# Reading a minibinder interface, change by change

The target is the middle component of a three-component ABC system from Bacillota, or possibly one domain of it: MIPWKKRAPEIANLLNPSFCAIILYQAIQEYQKKDKDGVPFPLIYLILPIILPKNLRFKINSRTNMVIWIQRNPEILVGFAKRANNLVSFTNEAIEFLLLQGTIKIEKGKIILGDRLSRNEIKKYAEKDSEVQECLDKSRHIARWFFYMKAEENVYAAWGVRP

The starting design is a 69-residue minibinder: MSFPSAAFFEIIALAAEFERKDLDEEEVFDDFKENVGHLSPEEKDYLRHFLARFTGNPKLKKFIEKLLS

This is the structural model for those sequences.
Amino acid sequence: MIPWKKRAPEIANLLNPSFCAIILYQAIQEYQKKDKDGVPFPLIYLILPIILPKNLRFKINSRTNMVIWIQRNPEILVGFAKRANNLVSFTNEAIEFLLLQGTIKIEKGKIILGDRLSRNEIKKYAEKDSEVQECLDKSRHIARWFFYMKAEENVYAAWGVRP
Amino acid sequence: MSFPSAAFFEIIALAAEFERKDLDEEEVFDDFKENVGHLSPEEKDYLRHFLARFTGNPKLKKFIEKLLS
Repeated sequence: MIPWKKRAPEIANLLNPSFCAIILYQAIQEYQKKDKDGVPFPLIYLILPIILPKNLRFKINSRTNMVIWIQRNPEILVGFAKRANNLVSFTNEAIEFLLLQGTIKIEKGKIILGDRLSRNEIKKYAEKDSEVQECLDKSRHIARWFFYMKAEENVYAAWGVRP
Repeated sequence: MSFPSAAFFEIIALAAEFERKDLDEEEVFDDFKENVGHLSPEEKDYLRHFLARFTGNPKLKKFIEKLLS
């Protein structure tokens, strides 16, 4: 087991723009499997505030829908809106990174995939640390949650965030 | 920073495309100008920060500065 102080720098700092970009890419890819038109752009700003906090990410499970899960874990809403606002600039940097790489595009307020990131390289990156793998797995899961809410306004309301 | 508007998001997307495809100002000026007019003061401040991070594209920096002036 690798001690915390010996972990790779990108793992010790989850706010690394490249890592945040991969988290967002996973969510975009998963969402677009369900909706070919892409992710309504307001939803992208809720991904990092859900995924990056370990205590929140740990509790996410695949067996309940988002509304039921929030009802069962209401403490996760404490301070969430503030964290979401604090992470807007980090989400923006990650999106800028993906746009400049050509791996996503924006069409009519929706985010869609462009040139693919290598699945093998993402897998190799994730295999280095279980926390990285968990972030990517949970990112895909919350993308499915968001899709089933039907509209971005419903997601924002459920998380208590005012755009 | 407040959650970004649709206009802000369009500008970030256009800026990235401008850099990736080495577009001419004339190709995108009307779209940039249209969206800049809808930005809040906070969003304009973010664009100025964004320009400070763009060290490798003086053409894009000059263009955005023109639009914000």

The target site spans helical residues, including F41, Y45, N92, E96, L99 and L100, a strand around I106, and loops around G109 and P163. Every structure here is computed, and each effect on binding comes from a calculation rather than an experiment. Each step alters the binder, beginning from the best design so far.

## Step 1: F to H at position 54

Problem: What happens when a ring in the binder's third helix becomes polar?

Solution: The change is predicted to boost binding. The starting design has no reliable placement on the target, whereas H54 now hydrogen-bonds to target E96. Histidine can donate a hydrogen bond to a carboxylate, which phenylalanine cannot, and this may help position the binder. H54 is carried forward.

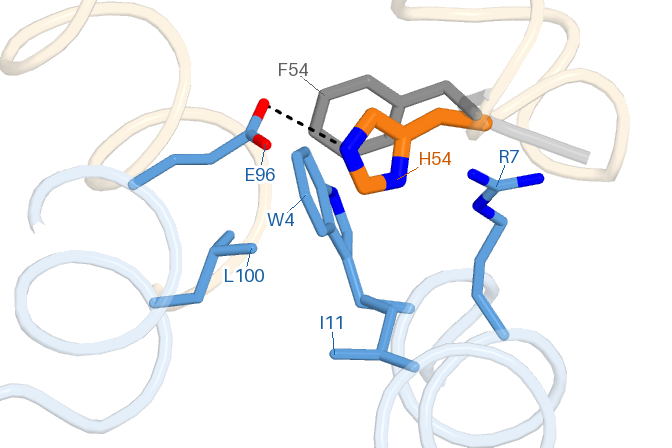
F to H at position 54 near target E96 and L100, with the old binder laid onto the new pose, the old side chain gray, the new one orange and target residues blue. In every panel, a dashed line is a polar contact in that particular model; only those that persist from model to model count as bonds in the text.

## Step 2: A to Q at position 13, A to I at position 16

Problem: How does the first helix fare with two larger side chains?

Solution: This design is predicted to bind much more tightly. Binder A13 rested against target I106; Q13 lies against L99 and hydrogen-bonds to the I106 backbone. I16 meets target L99 and L100, as alanine did, but offers more nonpolar surface. The binder also shifts, bringing its F9 from target Y45 to N92 and L99. Fuller packing and the backbone bond plausibly help, though their shares cannot be separated. Both changes stay.

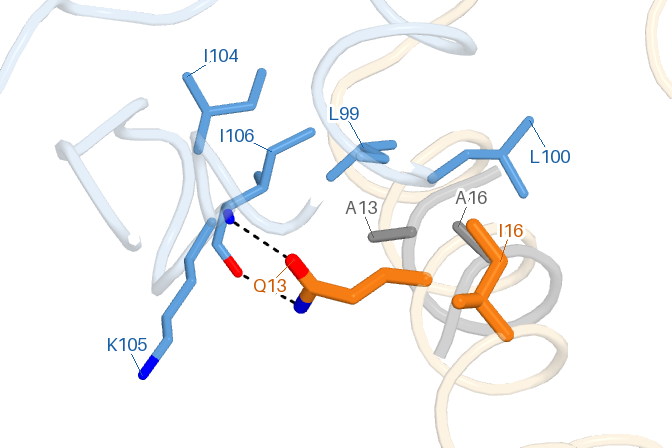
A to Q at position 13 and A to I at position 16, with target L99, L100 and I106.

## Step 3: P to H at position 4, I to F at position 16, H to Y at position 54

Problem: Do different rings suit the opening loop and the first and third helices?

Solution: Together they are predicted to diminish binding. Binder H4 trades proline's packing on target Y45 for a backbone hydrogen bond and also bonds to N92, while F16 adds contact with target E96. However, Y54 loses the contact H54 was by now making with target L100, and binder Y46 lets go of E96. These losses may outweigh the gains, and the changes are dropped.

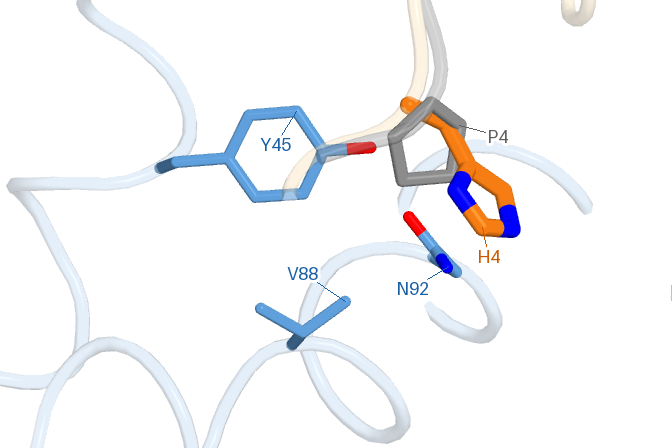
P to H at position 4, with target Y45, V88 and N92.

## Step 4: F to I at position 9, I to L at position 16, R to S at position 53

Problem: What follows from two nonpolar swaps in the first helix and a shorter side chain in the third?

Solution: The combination is predicted to be severely damaging, and no dependable pose remains. Binder F9 had nestled among target F41, N92, I95, L99 and I106, I16 had covered L99 and L100, and R53 had formed a salt bridge with E96. Losing the ring or the charge could be responsible, but no single change is isolated. None is kept.

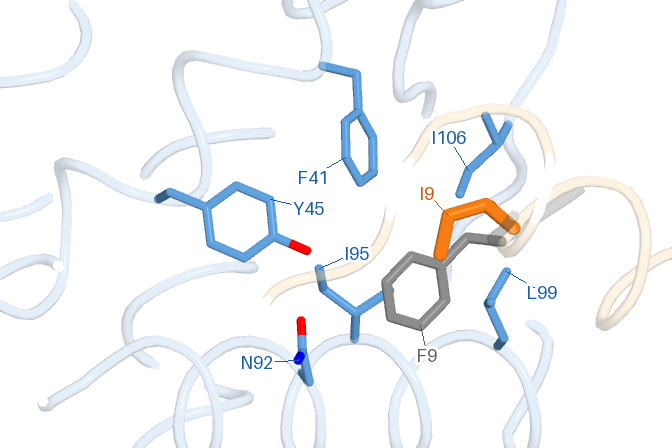
F to I at position 9 amid target F41, I95, L99 and I106, with the variant laid onto the earlier pose.

## Step 5: F to Y at position 3, P to F at position 4, A to I at position 6

Problem: Does extra bulk near the binder's N terminus matter?

Solution: It is predicted to be tolerated, leaving binding about the same. Binder Y3 gives up target N85 but reaches F41, P42 and P163, and I6 extends from target F41 to I106 and G109. Meanwhile, position 4 loses target Y45 and F9 loses I106. Gains and losses may cancel, and the best design so far stands.

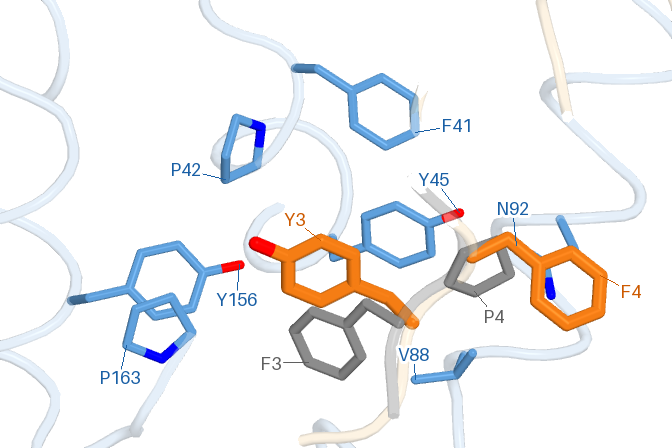
F to Y at position 3 and P to F at position 4, with target Y45, V88, N92 and Y156.

## Step 6: F to Y at position 9

Problem: What does one added hydroxyl do in the first helix?

Solution: The variant is predicted to bind more weakly. Binder Y9 keeps phenylalanine's nonpolar partners and hydrogen-bonds to target N92 instead of packing against it. Yet binder Y46 loses its packing on N92 and E96, and the R53 salt bridge breaks. Accommodating the hydroxyl seems to unsettle the third helix's contacts, so F9 stays.

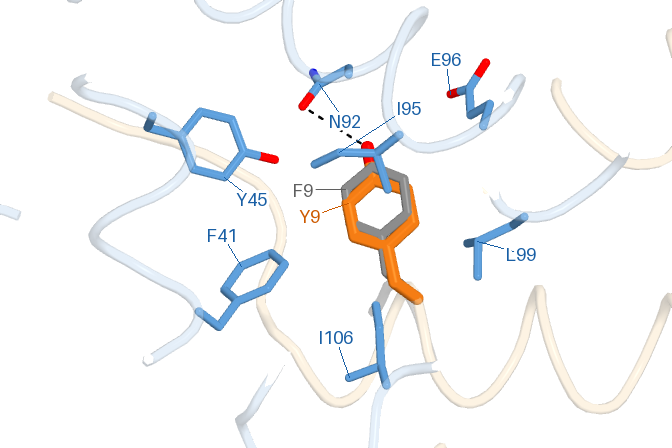
F to Y at position 9, with target F41, N92, I95, L99 and I106.

## Step 7: F to R at position 3, I to V at position 11, D to Y at position 31

Problem: How do a charge in the opening loop and changes in the first two helices play out?

Solution: The set is predicted to be advantageous. Like phenylalanine, binder R3 lies against target Y45, V88 and Y156; it loses N85 but hydrogen-bonds to the backbone of R162 and P163. Arginine suits such a spot, having a long nonpolar stem and a bond-donating tip. Positions 11 and 31 make no lasting target contact before or after, so R3 is the likeliest contributor, though it is not tested alone. All three are carried forward.

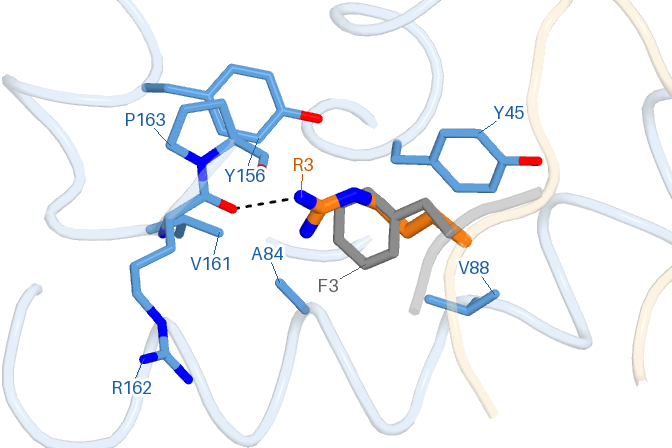
F to R at position 3, with target Y45, V88, Y156, R162 and P163.

## Step 8: S to H at position 2, Y to L at position 46, F to S at position 50

Problem: What if the opening loop gains a ring while the third helix loses two?

Solution: Weaker binding is predicted. Binder Y46 had packed against target N92 and E96 and hydrogen-bonded to E96; leucine only grazes N92. S50 replaces phenylalanine's packing on target E96 and L100 with a hydrogen bond to E96. H2 makes a backbone bond to target N85, but R3 loses its bonds to R162 and P163. The new bonds apparently cannot compensate, and the changes are discarded.

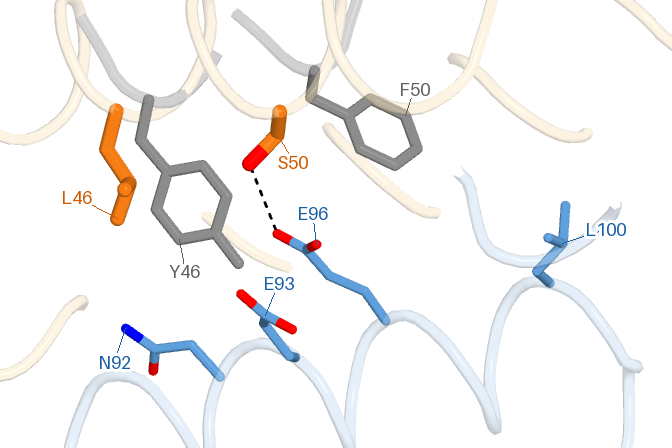
Y to L at position 46 and F to S at position 50, with target N92, E96 and L100.

## Step 9: F to A at position 8, F to S at position 50

Problem: Can the first and third helices each spare a phenylalanine?

Solution: Removing both is predicted to diminish binding. Binder position 8 has no stable target contact in either form. S50 again bonds to target E96 but leaves L100, and Y46 stops packing on E96. Thinner coverage of this target helix is a plausible cause. Both phenylalanines remain.

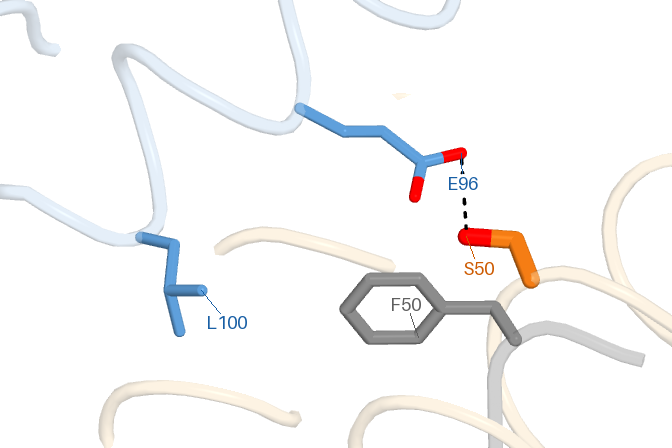
F to S at position 50, with target E96 and L100.

## Step 10: F to L at position 9

Problem: Can leucine stand in for this ring in the first helix?

Solution: The swap is predicted to be highly damaging. Binder L9 still touches target F41, I95 and I106 but no longer reaches N92 or L99, and binder R3 rearranges, losing its bond to R162. Being nonpolar is apparently not enough: this pocket seems to need the ring's size and flat shape. F9 is retained.

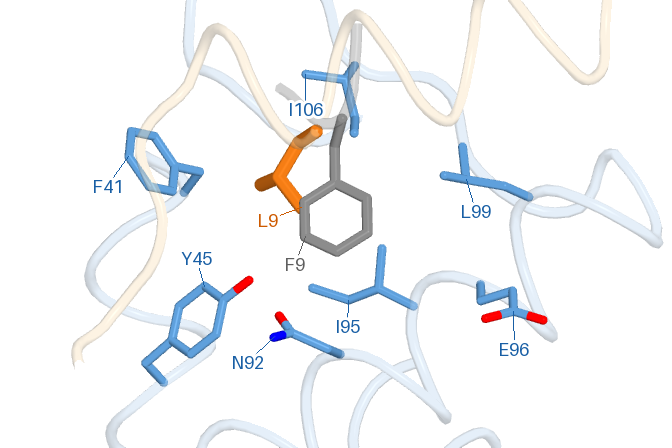
L replacing F at position 9, with target F41, N92, I95, L99 and I106.

## Step 11: M to F at position 1, E to L at position 10, F to H at position 50

Problem: What comes of changing the N terminus and the first and third helices together?

Solution: The design is predicted to bind far more weakly. Binder F1 loses methionine's contact with target V88. L10 only brushes target I106 and cannot make glutamate's bond to the G109 backbone. H50 bonds to target E96 but leaves L100. The pose shifts and the R53 salt bridge disappears, so the harm may be spread widely. Nothing is kept.

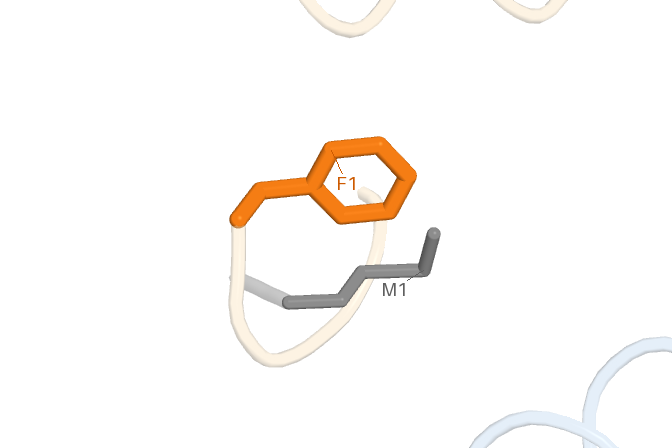
M to F at position 1, with the old binder laid onto the new pose and no target residue near enough to draw.

## Step 12: Y to L at position 46, F to S at position 50, I to V at position 64

Problem: How do smaller side chains in the third and fourth helices perform?

Solution: They are predicted to diminish binding sharply. Binder L46 makes no lasting target contact, S50 scarcely reaches target E96, and H54 exchanges packing on L100 for a bond to E96. Position 64 has no steady contact either way. Stripping two rings from this face probably explains much of the loss, and the variant is set aside.

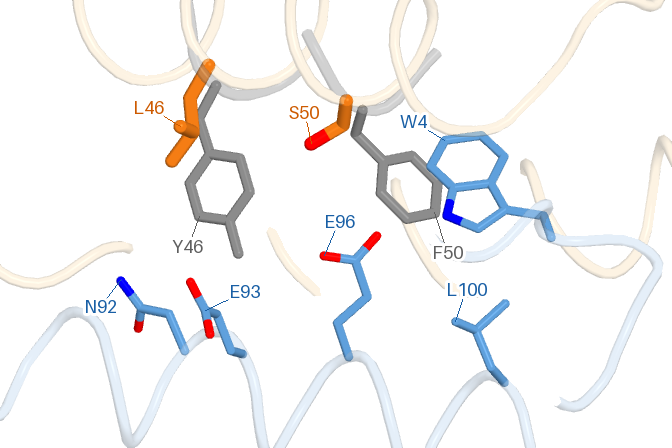
Y to L at position 46 and F to S at position 50, with target N92, E93, E96 and L100.

## Step 13: S to H at position 2, F to S at position 50

Problem: What do these loop and third-helix changes do with Y46 left in place?

Solution: The pair is predicted to be very damaging. Neither new residue holds a target contact, and binder R3, E10 and Y46 lose contacts with target Y156, G109 and N92, respectively. The contacts do not explain why this fares worse than step 8, which includes both changes. The best design so far stands.

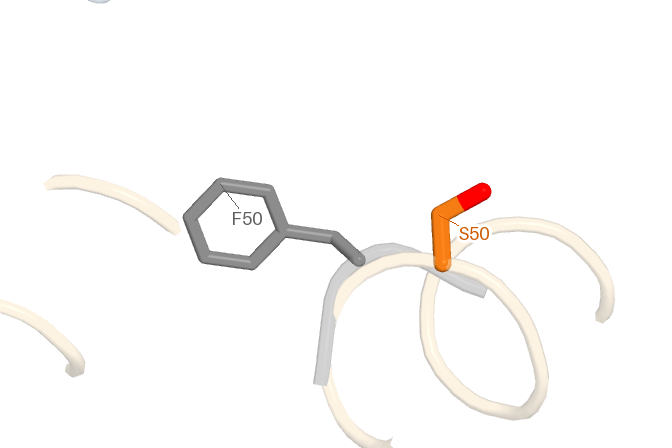
F to S at position 50, with the old binder laid onto the new pose and no target residue close enough to show.

## Step 14: P to W at position 4, F to R at position 50, R to D at position 53

Problem: What is the effect of a large loop residue and altered charges in the third helix?

Solution: Much weaker binding is predicted. Binder W4 keeps target N92 and makes a backbone bond to Y45, but R50 abandons target E96 and L100. D53 loses the salt bridge, and its negative charge may repel E96. The pose also moves, costing R3 several contacts. The blame cannot be divided, and all three changes are dropped.

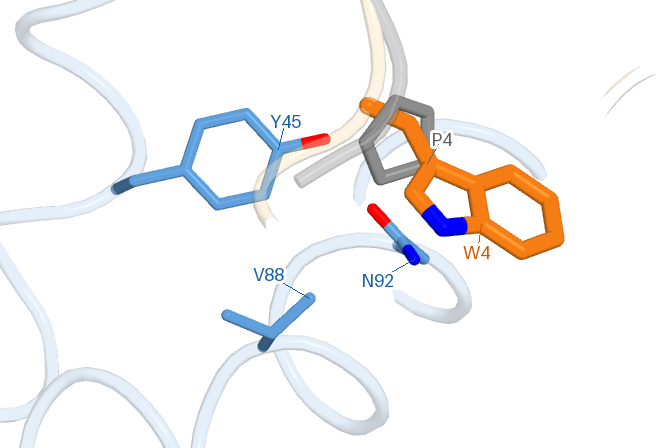
P to W at position 4, with target Y45, V88 and N92.

## Step 15: F to S at position 50

Problem: What does this third-helix change do alone?

Solution: On its own it is predicted to diminish binding. Binder S50 makes only glancing contact with target E96. H54 gains a bond to E96, but neither residue now covers L100, and E10 loses its bond to target G109. The ring's packing therefore seems to matter in its own right, and F50 stays.

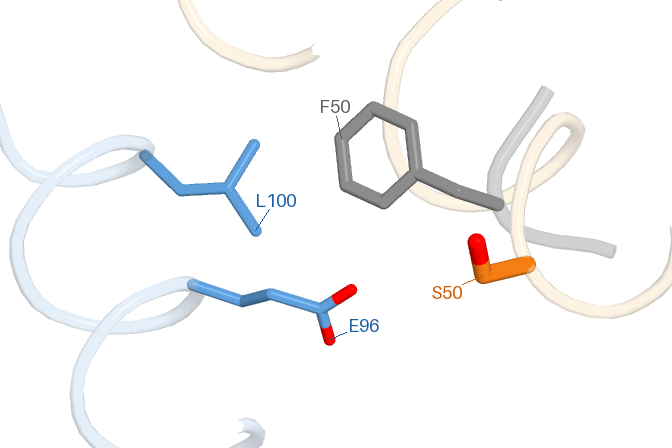
F to S at position 50, beside target E96 and L100.

## Step 16: S to H at position 2

Problem: What does this loop change do alone?

Solution: Binding is predicted to be essentially unchanged. Serine and histidine both just skim target V88, which suggests that this binder position contributes little by itself. S2 is retained.

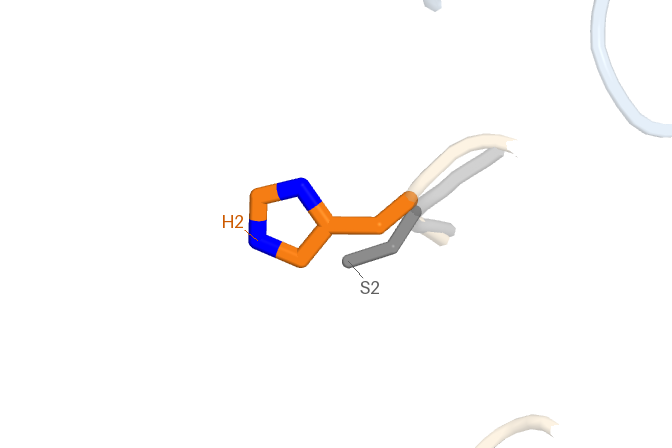
S to H at position 2, with no target residue near enough to draw.

## The resulting design

The best design overall comes from step 7: MSRPSAAFFEVIQLAIEFERKDLDEEEVFDYFKENVGHLSPEEKDYLRHFLARHTGNPKLKKFIEKLLS

It carries R3, V11, Q13, I16, Y31 and H54. It has a confidently modelled interface and is predicted to bind far more tightly than the starting design.

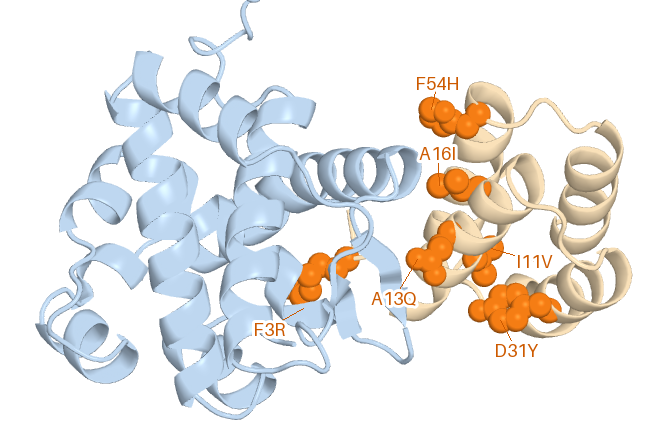
The whole final complex, with the target pale blue, the binder pale orange and side chains that differ from the start as orange spheres.

## What this target wants from a binder

The predictions favor two phenylalanines: binder F9 in the pocket formed by target F41, N92, I95, L99 and I106, and binder F50 across target E96 and L100. Single changes support both. Avoid leucine or tyrosine at position 9 and serine at position 50, and keep histidine rather than phenylalanine at position 54.

Support for the rest comes from combined changes and modelled contacts. These favor a nonpolar I16 over target L99 and L100, and binder Y46 and R53 around target E96, supplying a hydrogen bond and a positive charge. They also favor polar side chains that reach the target's backbone: binder R3 to R162 and P163, E10 to G109, Q13 to I106 and R20 to L100. Avoid trading broad packing for a lone hydrogen bond, since designs that do so around target E96 are predicted to bind more weakly.